# Building a Binder for a Mixed-Charge Surface on Csm3

Some protein surfaces offer a binder one obvious handle. This one offers several, and they pull in different directions. A helix rich in lysine and arginine runs beside loops that carry acidic side chains, with greasy and aromatic patches in between. A binder has to match both signs of charge, cover the oily spots and satisfy the polar groups, all with one small fold.

The target is the CRISPR system Cms endoribonuclease Csm3 from bacteria, a subunit of an RNA-guided defense complex. The binder is a minibinder, a short chain of helices. Everything here, structures and outcomes alike, is computed; nothing has been tested at the bench.

Target sequence: MKDENKAGKIRGLLGKFIITGTLRLETGLHIGSSQEFSGIGAVDSVIIRDPVTREPYIPGSSVKGKMRYLLARAYAGSGILGNIEDENECLKRLFGLSGNKIILSRLQFFDLFMTEESKEMLGRLNTDLYYSEIKFENTISRLTSIANPRQIERVPAGTEFEFKLTYNLEDSGELEEDMLNIGFGLRLLEDDYIGGSGTRGYGRIRFSEEFDWQFNDYSALRNETSPEGLEEKGRKSFERGRKGVLE

Starting binder sequence: MSEAEEEYYEEVLEDLLELIDEFERKKKQGMSEEEREWLKEQIMISYYILFTAYGLESLEDIREKIEKIFQ

Computed backbone of the complex, before any changes:
Amino acid sequence: MKDENKAGKIRGLLGKFIITGTLRLETGLHIGSSQEFSGIGAVDSVIIRDPVTREPYIPGSSVKGKMRYLLARAYAGSGILGNIEDENECLKRLFGLSGNKIILSRLQFFDLFMTEESKEMLGRLNTDLYYSEIKFENTISRLTSIANPRQIERVPAGTEFEFKLTYNLEDSGELEEDMLNIGFGLRLLEDDYIGGSGTRGYGRIRFSEEFDWQFNDYSALRNETSPEGLEEKGRKSFERGRKGVLE
Amino acid sequence: MSEAEEEYYEEVLEDLLELIDEFERKKKQGMSEEEREWLKEQIMISYYILFTAYGLESLEDIREKIEKIFQ
Repeated sequence: MKDENKAGKIRGLLGKFIITGTLRLETGLHIGSSQEFSGIGAVDSVIIRDPVTREPYIPGSSVKGKMRYLLARAYAGSGILGNIEDENECLKRLFGLSGNKIILSRLQFFDLFMTEESKEMLGRLNTDLYYSEIKFENTISRLTSIANPRQIERVPAGTEFEFKLTYNLEDSGELEEDMLNIGFGLRLLEDDYIGGSGTRGYGRIRFSEEFDWQFNDYSALRNETSPEGLEEKGRKSFERGRKGVLE
Repeated sequence: MSEAEEEYYEEVLEDLLELIDEFERKKKQGMSEEEREWLKEQIMISYYILFTAYGLESLEDIREKIEKIFQ
């Protein structure tokens, strides 16, 4: 890519893709909160919640950061995961880089909140806590950073969350590669898990089979003709990534 | 930063710092290759979440500790 030396400059915006769907929990989910309690053996066993509604939610940054890690591992292949500043150029432009070199993120992940259907379902299930359950676990991470983990709060399996991301199109020639990597990143998340460190068997997810697509083309503001078929090219590349590069 | 975002950040940061300390402790005691690679992965996941959200400069001291672990 010719633009590596232009790190830190704000590029013009050709358009924006808005991609929406759902994320379903295949297993219970625990994303911890920093509500610490002092004392010997105190552990943080509670989940993160929206401060106003008190609903469990999935921080967009949790998904974004995990996806970046998984993609970086996949690109390393049989090699060693390298310095972050030597990351694949596509990953740098999708996820951003700040420090001595500044690259704005083309991806924006939104916090994920439960669908109305899931809130109704959980409301009828008489869960242990507000939209969550308590599980006794004797299979804690080998690290055992939790000093006395007898009860773990989690969002029950089967819960669905609204999923939304946006992609800022800055270069039509990079669209297909960028969308391929986004789709593949979501596949990698499905093959892995989300949630806090040390949790095993928790946080398996599945995204909706189909997504809703909206492309806002800004070329008319500049009296320009847009390249033909940008939305279709983006969707097809994303769908190819969702199917994986090997099969 | 909202209260929810601050709480999540603090949780991930605390987890990362505890993982680094555990790695250093077990390094002195000896650890299996499986244990070593597992700890490294957990450290990197937390680190990727933090630096993607808040940038590398905000994590300068942690970055140095991580680089020593992965030498």

In the starting model, the binder's first helix lies along target loops that include Ser33, Ser34, Pro51 and Tyr57. Its second helix crosses the target's basic helix near Lys66, Arg68, Tyr69 and Arg73. Each mutant below is compared with the parent, meaning the best design so far.

## 1. A4R

What happens when the small Ala4, on the binder's first helix, becomes a long, positively charged arginine? The mutant is predicted to bind better than the parent, and A4R is carried forward. Ala4 only packs on the target's Pro51 and Tyr57. Arg4 keeps both, adds packing on Asp50 and Phe113, and forms salt bridges with Asp50 and Asp111. Opposite charge probably explains much of the gain, since this corner of the target is acidic.

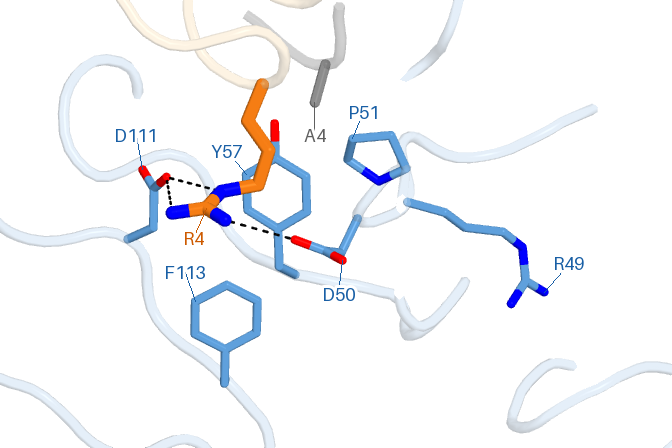
A4R beside target residues Asp50, Pro51, Tyr57, Asp111 and Phe113, with the old side chain gray, the new one orange and the target blue. Only one of the repeated predictions is pictured each time, with dashes for its possible hydrogen bonds; the description keeps to bonds found in a majority of the models.

## 2. E35M

Does a greasy methionine suit position 35, on the second helix, better than glutamate? Predicted binding is weaker, so the parent stays as it was. In the parent, Glu35 packs on the target's Leu143; Met35 hardly reaches it. Elsewhere, the binder's Glu11 loses its hydrogen bonds to Ser34, and Tyr8 loses Ile31. Methionine beside leucine sounds favorable on paper, and the contacts don't explain why it fails to settle there.

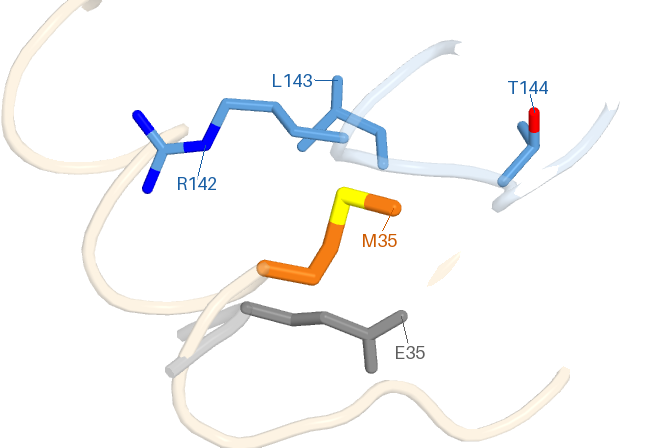
E35M near target residues Arg142, Leu143 and Thr144.

## 3. R4K

If position 4 needs a positive charge, will lysine do as well as arginine? The mutant ranks worse than the parent, and Arg4 is kept. Lys4 still forms salt bridges with the target's Asp50 and Asp111, and still packs on Pro51 and Tyr57. It loses the packing on Asp50 and Phe113, along with a hydrogen bond from the binder's own backbone to Tyr57. Charge alone therefore seems not to be enough; arginine's larger side chain may cover this patch more fully.

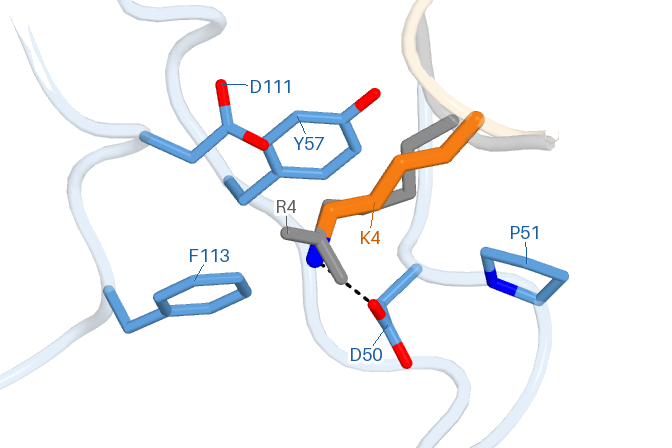
R4K near target residues Asp50, Pro51, Tyr57, Asp111 and Phe113.

## 4. Y48N

Can a small polar asparagine replace Tyr48, in the middle of the second helix? This mutant is expected to be a far weaker binder, and the parent is unchanged. Tyr48 packs on the target's Arg68, Tyr69, Ala72, Leu81 and Ile84. With Asn48 the model no longer settles on a reliable placement, so there are no new contacts to interpret. A likely reason is the loss of a broad aromatic ring from a largely greasy spot.

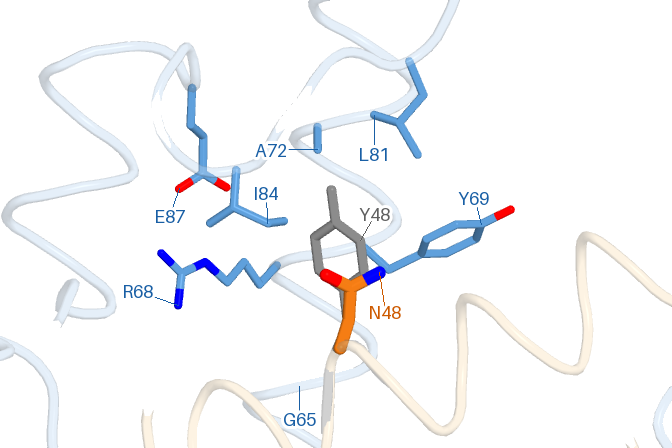
Y48N laid onto the parent's pose, near target residues Arg68, Tyr69, Ala72, Leu81 and Ile84.

## 5. E22K

What does reversing the charge at position 22, late in the first helix, do? Very little: predicted binding is about the same, and the parent stays. Glu22 packs on the target's Leu143, while Lys22 finds no lasting partner. The binder's Glu11 also loses its contacts with Ser33 and Ser34, and Gln42 gains packing on Ser197. Neither charge appears to matter much here.

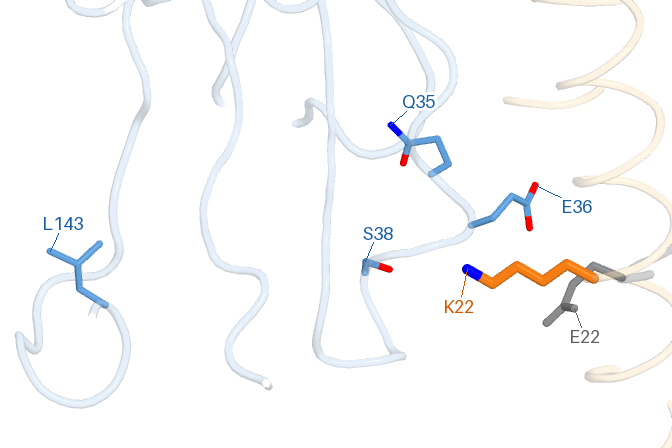
E22K near target residues Gln35, Glu36, Ser38 and Leu143.

## 6. F51Y

Would a hydroxyl group on Phe51, on the second helix, find a use? The mutant is predicted to bind better than the parent, and F51Y joins A4R in the new parent. Phe51 packs on the target's Arg68 and Ile84. Tyr51 keeps Ile84, trades Arg68 for Leu97, and its side chain hydrogen-bonds to the backbone of Ser98. The ring still covers a greasy surface while the added hydroxyl meets a polar group, which plausibly accounts for the improvement.

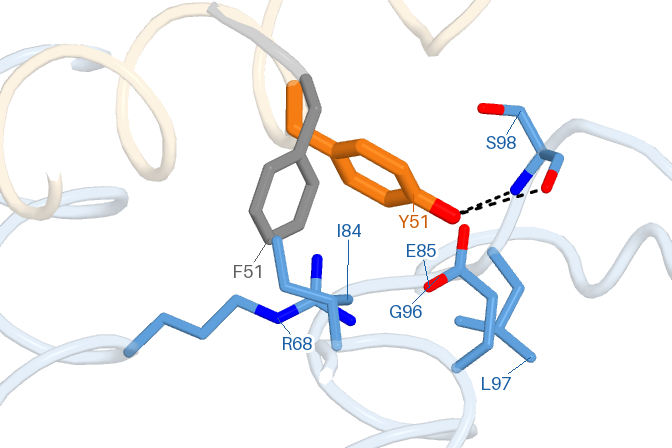
F51Y near target residues Arg68, Ile84, Leu97 and Ser98.

## 7. T52A

How much does Thr52, next door on the same helix, contribute beyond filling space? Trimming it to alanine is expected to hurt badly, so the parent keeps its threonine. Thr52 packs on the target's Lys64, Arg68 and Phe95 and hydrogen-bonds to Arg68. Ala52 retains Lys64 and touches Ser61, but loses both Arg68 and Phe95. The missing hydroxyl and the reduced size may both contribute.

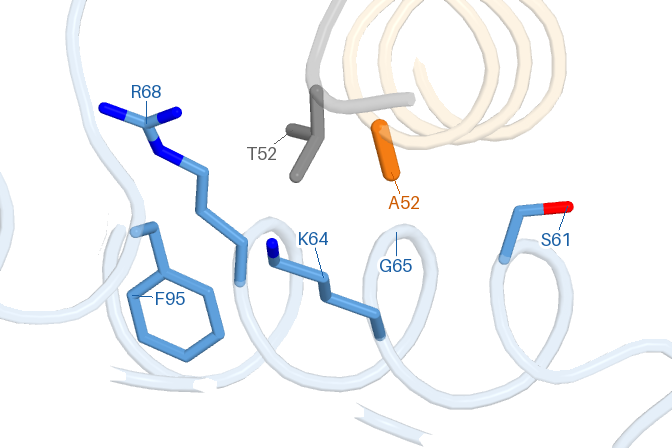
T52A near target residues Ser61, Lys64, Arg68 and Phe95.

## 8. Q42M

Can Gln42, early in the second helix, be exchanged for a greasier side chain of similar length? Methionine here ranks worse, and the parent is retained. Gln42 makes only light contact with the target's Tyr193 and Ser197. Met42 packs on the target's Val43 and Asp44 instead, and the whole binder shifts. Along the first helix, Glu3 loses Pro51 and Glu7 loses Ser33 and Ile48. The new packing probably doesn't repay that cost.

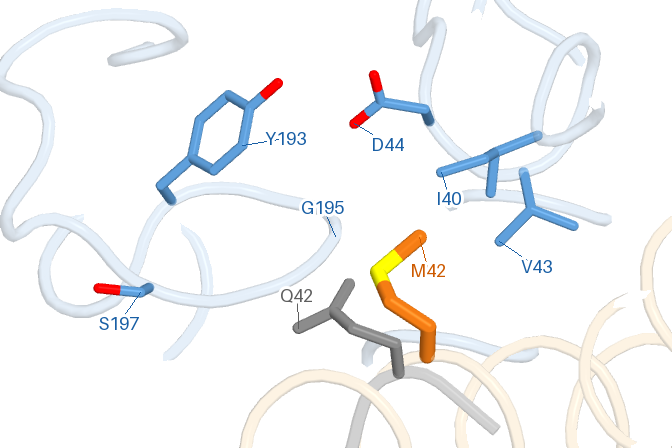
Q42M near target residues Val43, Asp44, Tyr193 and Ser197.

## 9. Y47P

What if Tyr47, within the second helix, becomes proline? Predicted binding is far weaker, and the parent stands. Tyr47 packs on the target's Ile84, a contact that Pro47 doesn't replace. Nearby, Ile49 loses Ser62 and Leu56 loses Ser98, although Gln42 gains a hydrogen bond to Tyr193. Proline fits poorly inside a helix, so strain on the binder itself may add to the loss of the ring.

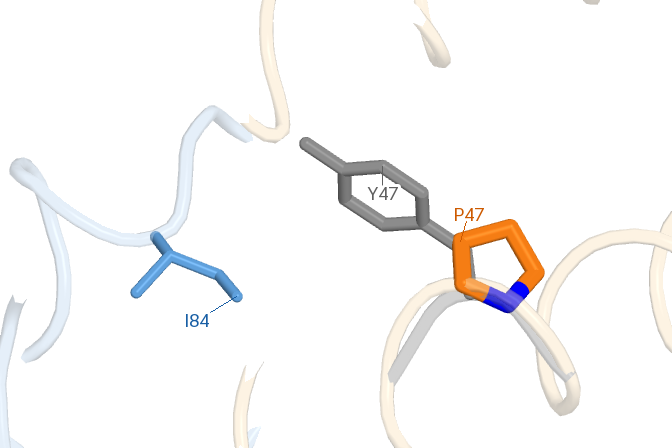
Y47P near target residue Ile84.

## 10. Y8H

Is the full tyrosine ring needed at position 8, on the first helix, or will a smaller histidine serve? The two come out about even in predicted binding, and the parent keeps Tyr8. Both side chains pack on the target's Ile48, Pro59, Ser61 and Ser62, and both hydrogen-bond to Ser62. His8 gives up Ile31 but gains a hydrogen bond to Ser61. That looks like a fair trade of greasy contact for polar contact.

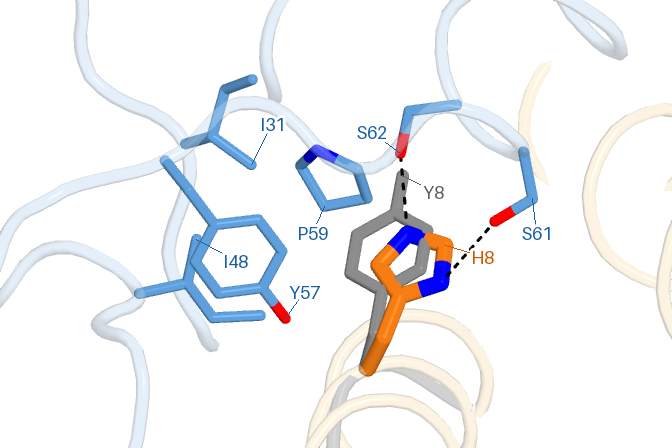
Y8H near target residues Ile31, Ile48, Pro59, Ser61 and Ser62.

## 11. E3M

Near the start of the first helix, does Glu3 gain from becoming methionine? Predicted binding hardly changes, so the parent is not replaced. Glu3 packs on the target's Pro51, and so does Met3. With the same single partner before and after, charge at this position seems to count for little.

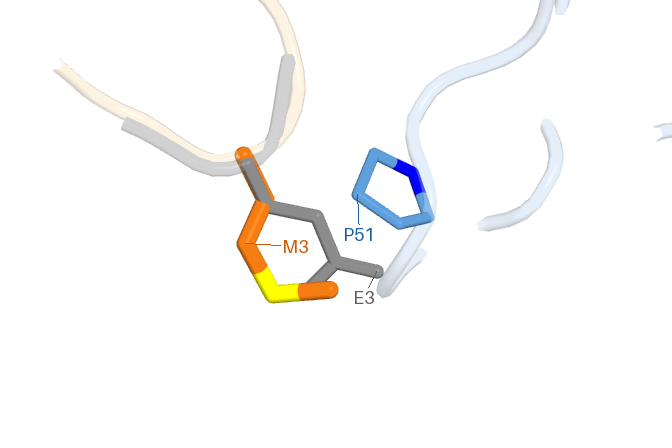
E3M near target residue Pro51.

## 12. T52Y

If position 52 needs a hydroxyl, can tyrosine supply it from a much larger side chain? The mutant is predicted to bind far worse, leaving the parent in place. Yet Tyr52 shows the same contacts as Thr52: packing on the target's Lys64, Arg68 and Phe95, and a hydrogen bond to Arg68. The one listed loss is a hydrogen bond from Leu56's backbone to Ser98. The contacts don't account for so large a drop, though the bulk of tyrosine may be poorly tolerated.

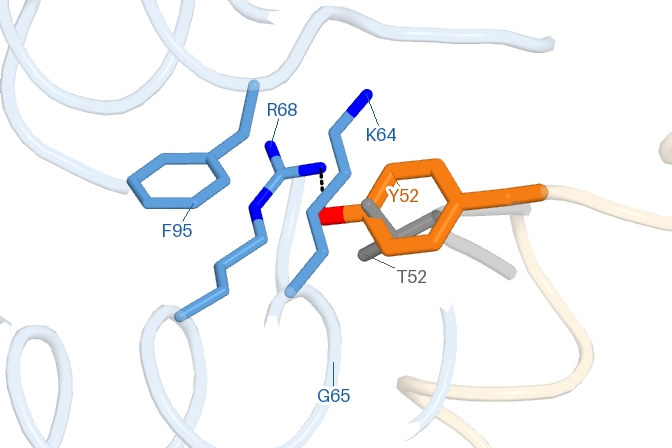
T52Y near target residues Lys64, Arg68 and Phe95.

## 13. E57M

What does a greasy side chain do at position 57, in the loop after the second helix? Binding is predicted to be essentially unchanged, and the parent remains. Glu57 only grazes the target's Ser98 and Gly99, and Met57 makes no lasting contact at all. With so little at stake in either form, a neutral result is unsurprising.

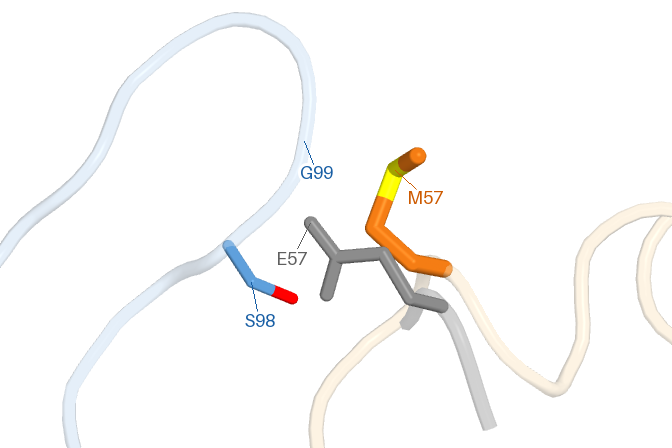
E57M near target residues Ser98 and Gly99.

## 14. T52I

Does isoleucine, branched like threonine but without the hydroxyl, work at position 52? It is expected to be a weaker binder, so Thr52 stays in the parent. Ile52 packs on the target's Lys64 and Gly65, but loses Phe95 and both the packing and the hydrogen bond with Arg68. Taken with the alanine and tyrosine mutants, this suggests that the position favors a hydroxyl on a compact side chain.

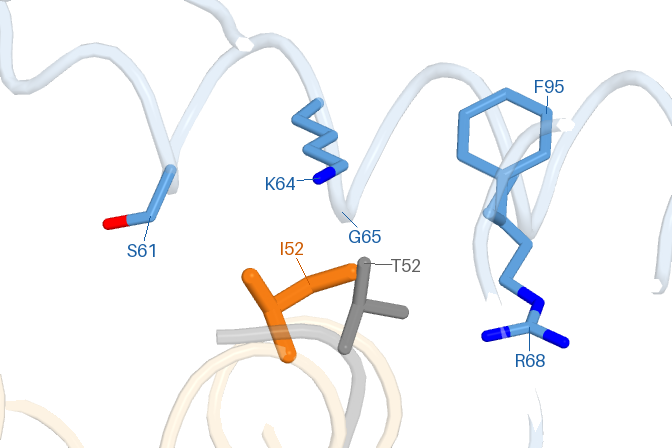
T52I near target residues Lys64, Gly65, Arg68 and Phe95.

## 15. E14R

Can a longer, positively charged side chain make more of position 14, on the first helix? Predicted binding is level with the parent, which is kept. Glu14 is only marginally in contact with the target's Ser34, whereas Arg14 packs on it and hydrogen-bonds to it. One more polar contact with a serine evidently needn't improve the prediction.

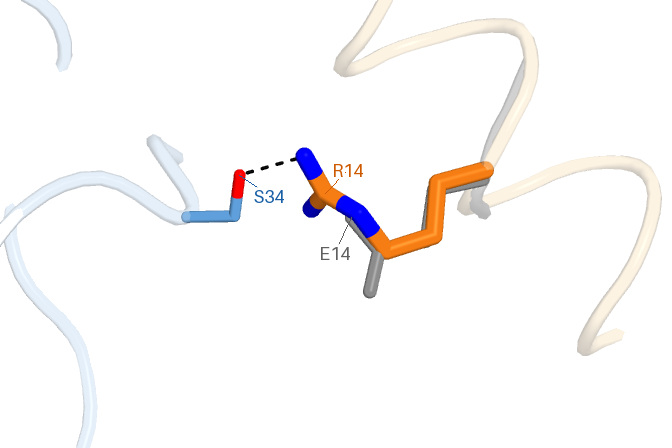
E14R near target residue Ser34.

## 16. E57R

And a positive charge at loop position 57? This mutant also ranks about the same as its parent, so Glu57 stays. Arg57 leaves Ser98 and Gly99 and lightly touches the target's Ile102. The neighboring Tyr51 picks up a hydrogen bond to Glu85, while Leu56 loses its packing on Ser98. Glutamate, methionine and arginine all perform alike here.

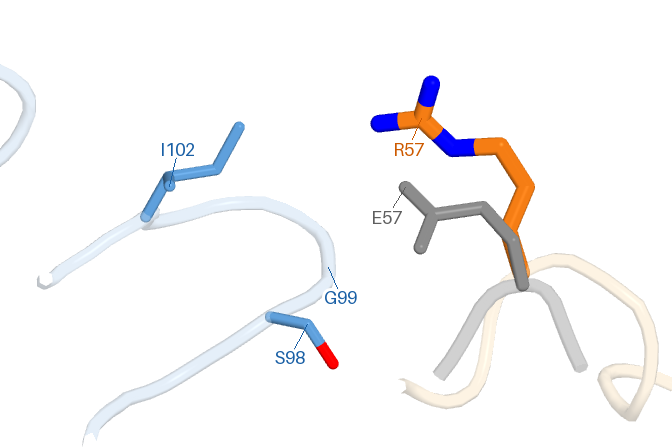
E57R near target residues Ser98, Gly99 and Ile102.

## The final design

The best design is the starting binder with A4R + F51Y, and it is predicted to bind far better than the start.

Final binder sequence: MSEREEEYYEEVLEDLLELIDEFERKKKQGMSEEEREWLKEQIMISYYILYTAYGLESLEDIREKIEKIFQ

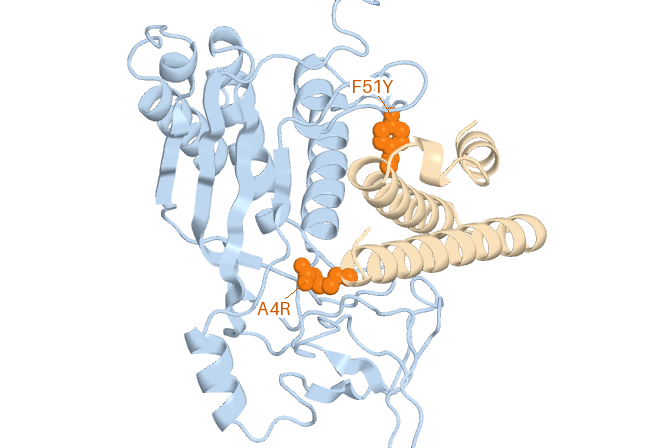
The whole final complex, with the target pale blue, the binder pale orange and the side chains that differ from the start shown as orange spheres.

## What this target wants from a binder

The predictions favor arginine at binder position 4, where the target's Asp50 and Asp111 reward positive charge and Pro51, Tyr57 and Phe113 reward reach. Lysine meets the first need but ranks below arginine.

On the second helix, they favor aromatic side chains at 48 and 51. Tyr48 covers a greasy patch around Tyr69, Ala72 and Ile84, and asparagine is a poor substitute. At 51, tyrosine ranks above phenylalanine, probably because it can also satisfy the backbone of Ser98. Position 52 favors threonine, compact and able to hydrogen-bond with Arg68; alanine, isoleucine and tyrosine all rank lower.

The predictions also advise against proline at 47 and methionine at 35 or 42, even where a greasy neighbor seems to invite it. Positions 3, 8, 14, 22 and 57 tolerate the changes tried, so they look like places to adjust other properties. Glu41, which pairs with the target's Arg73 and Tyr69, and Arg63, which pairs with Glu85, were never varied. Their charges suit their partners, but how much they matter remains open.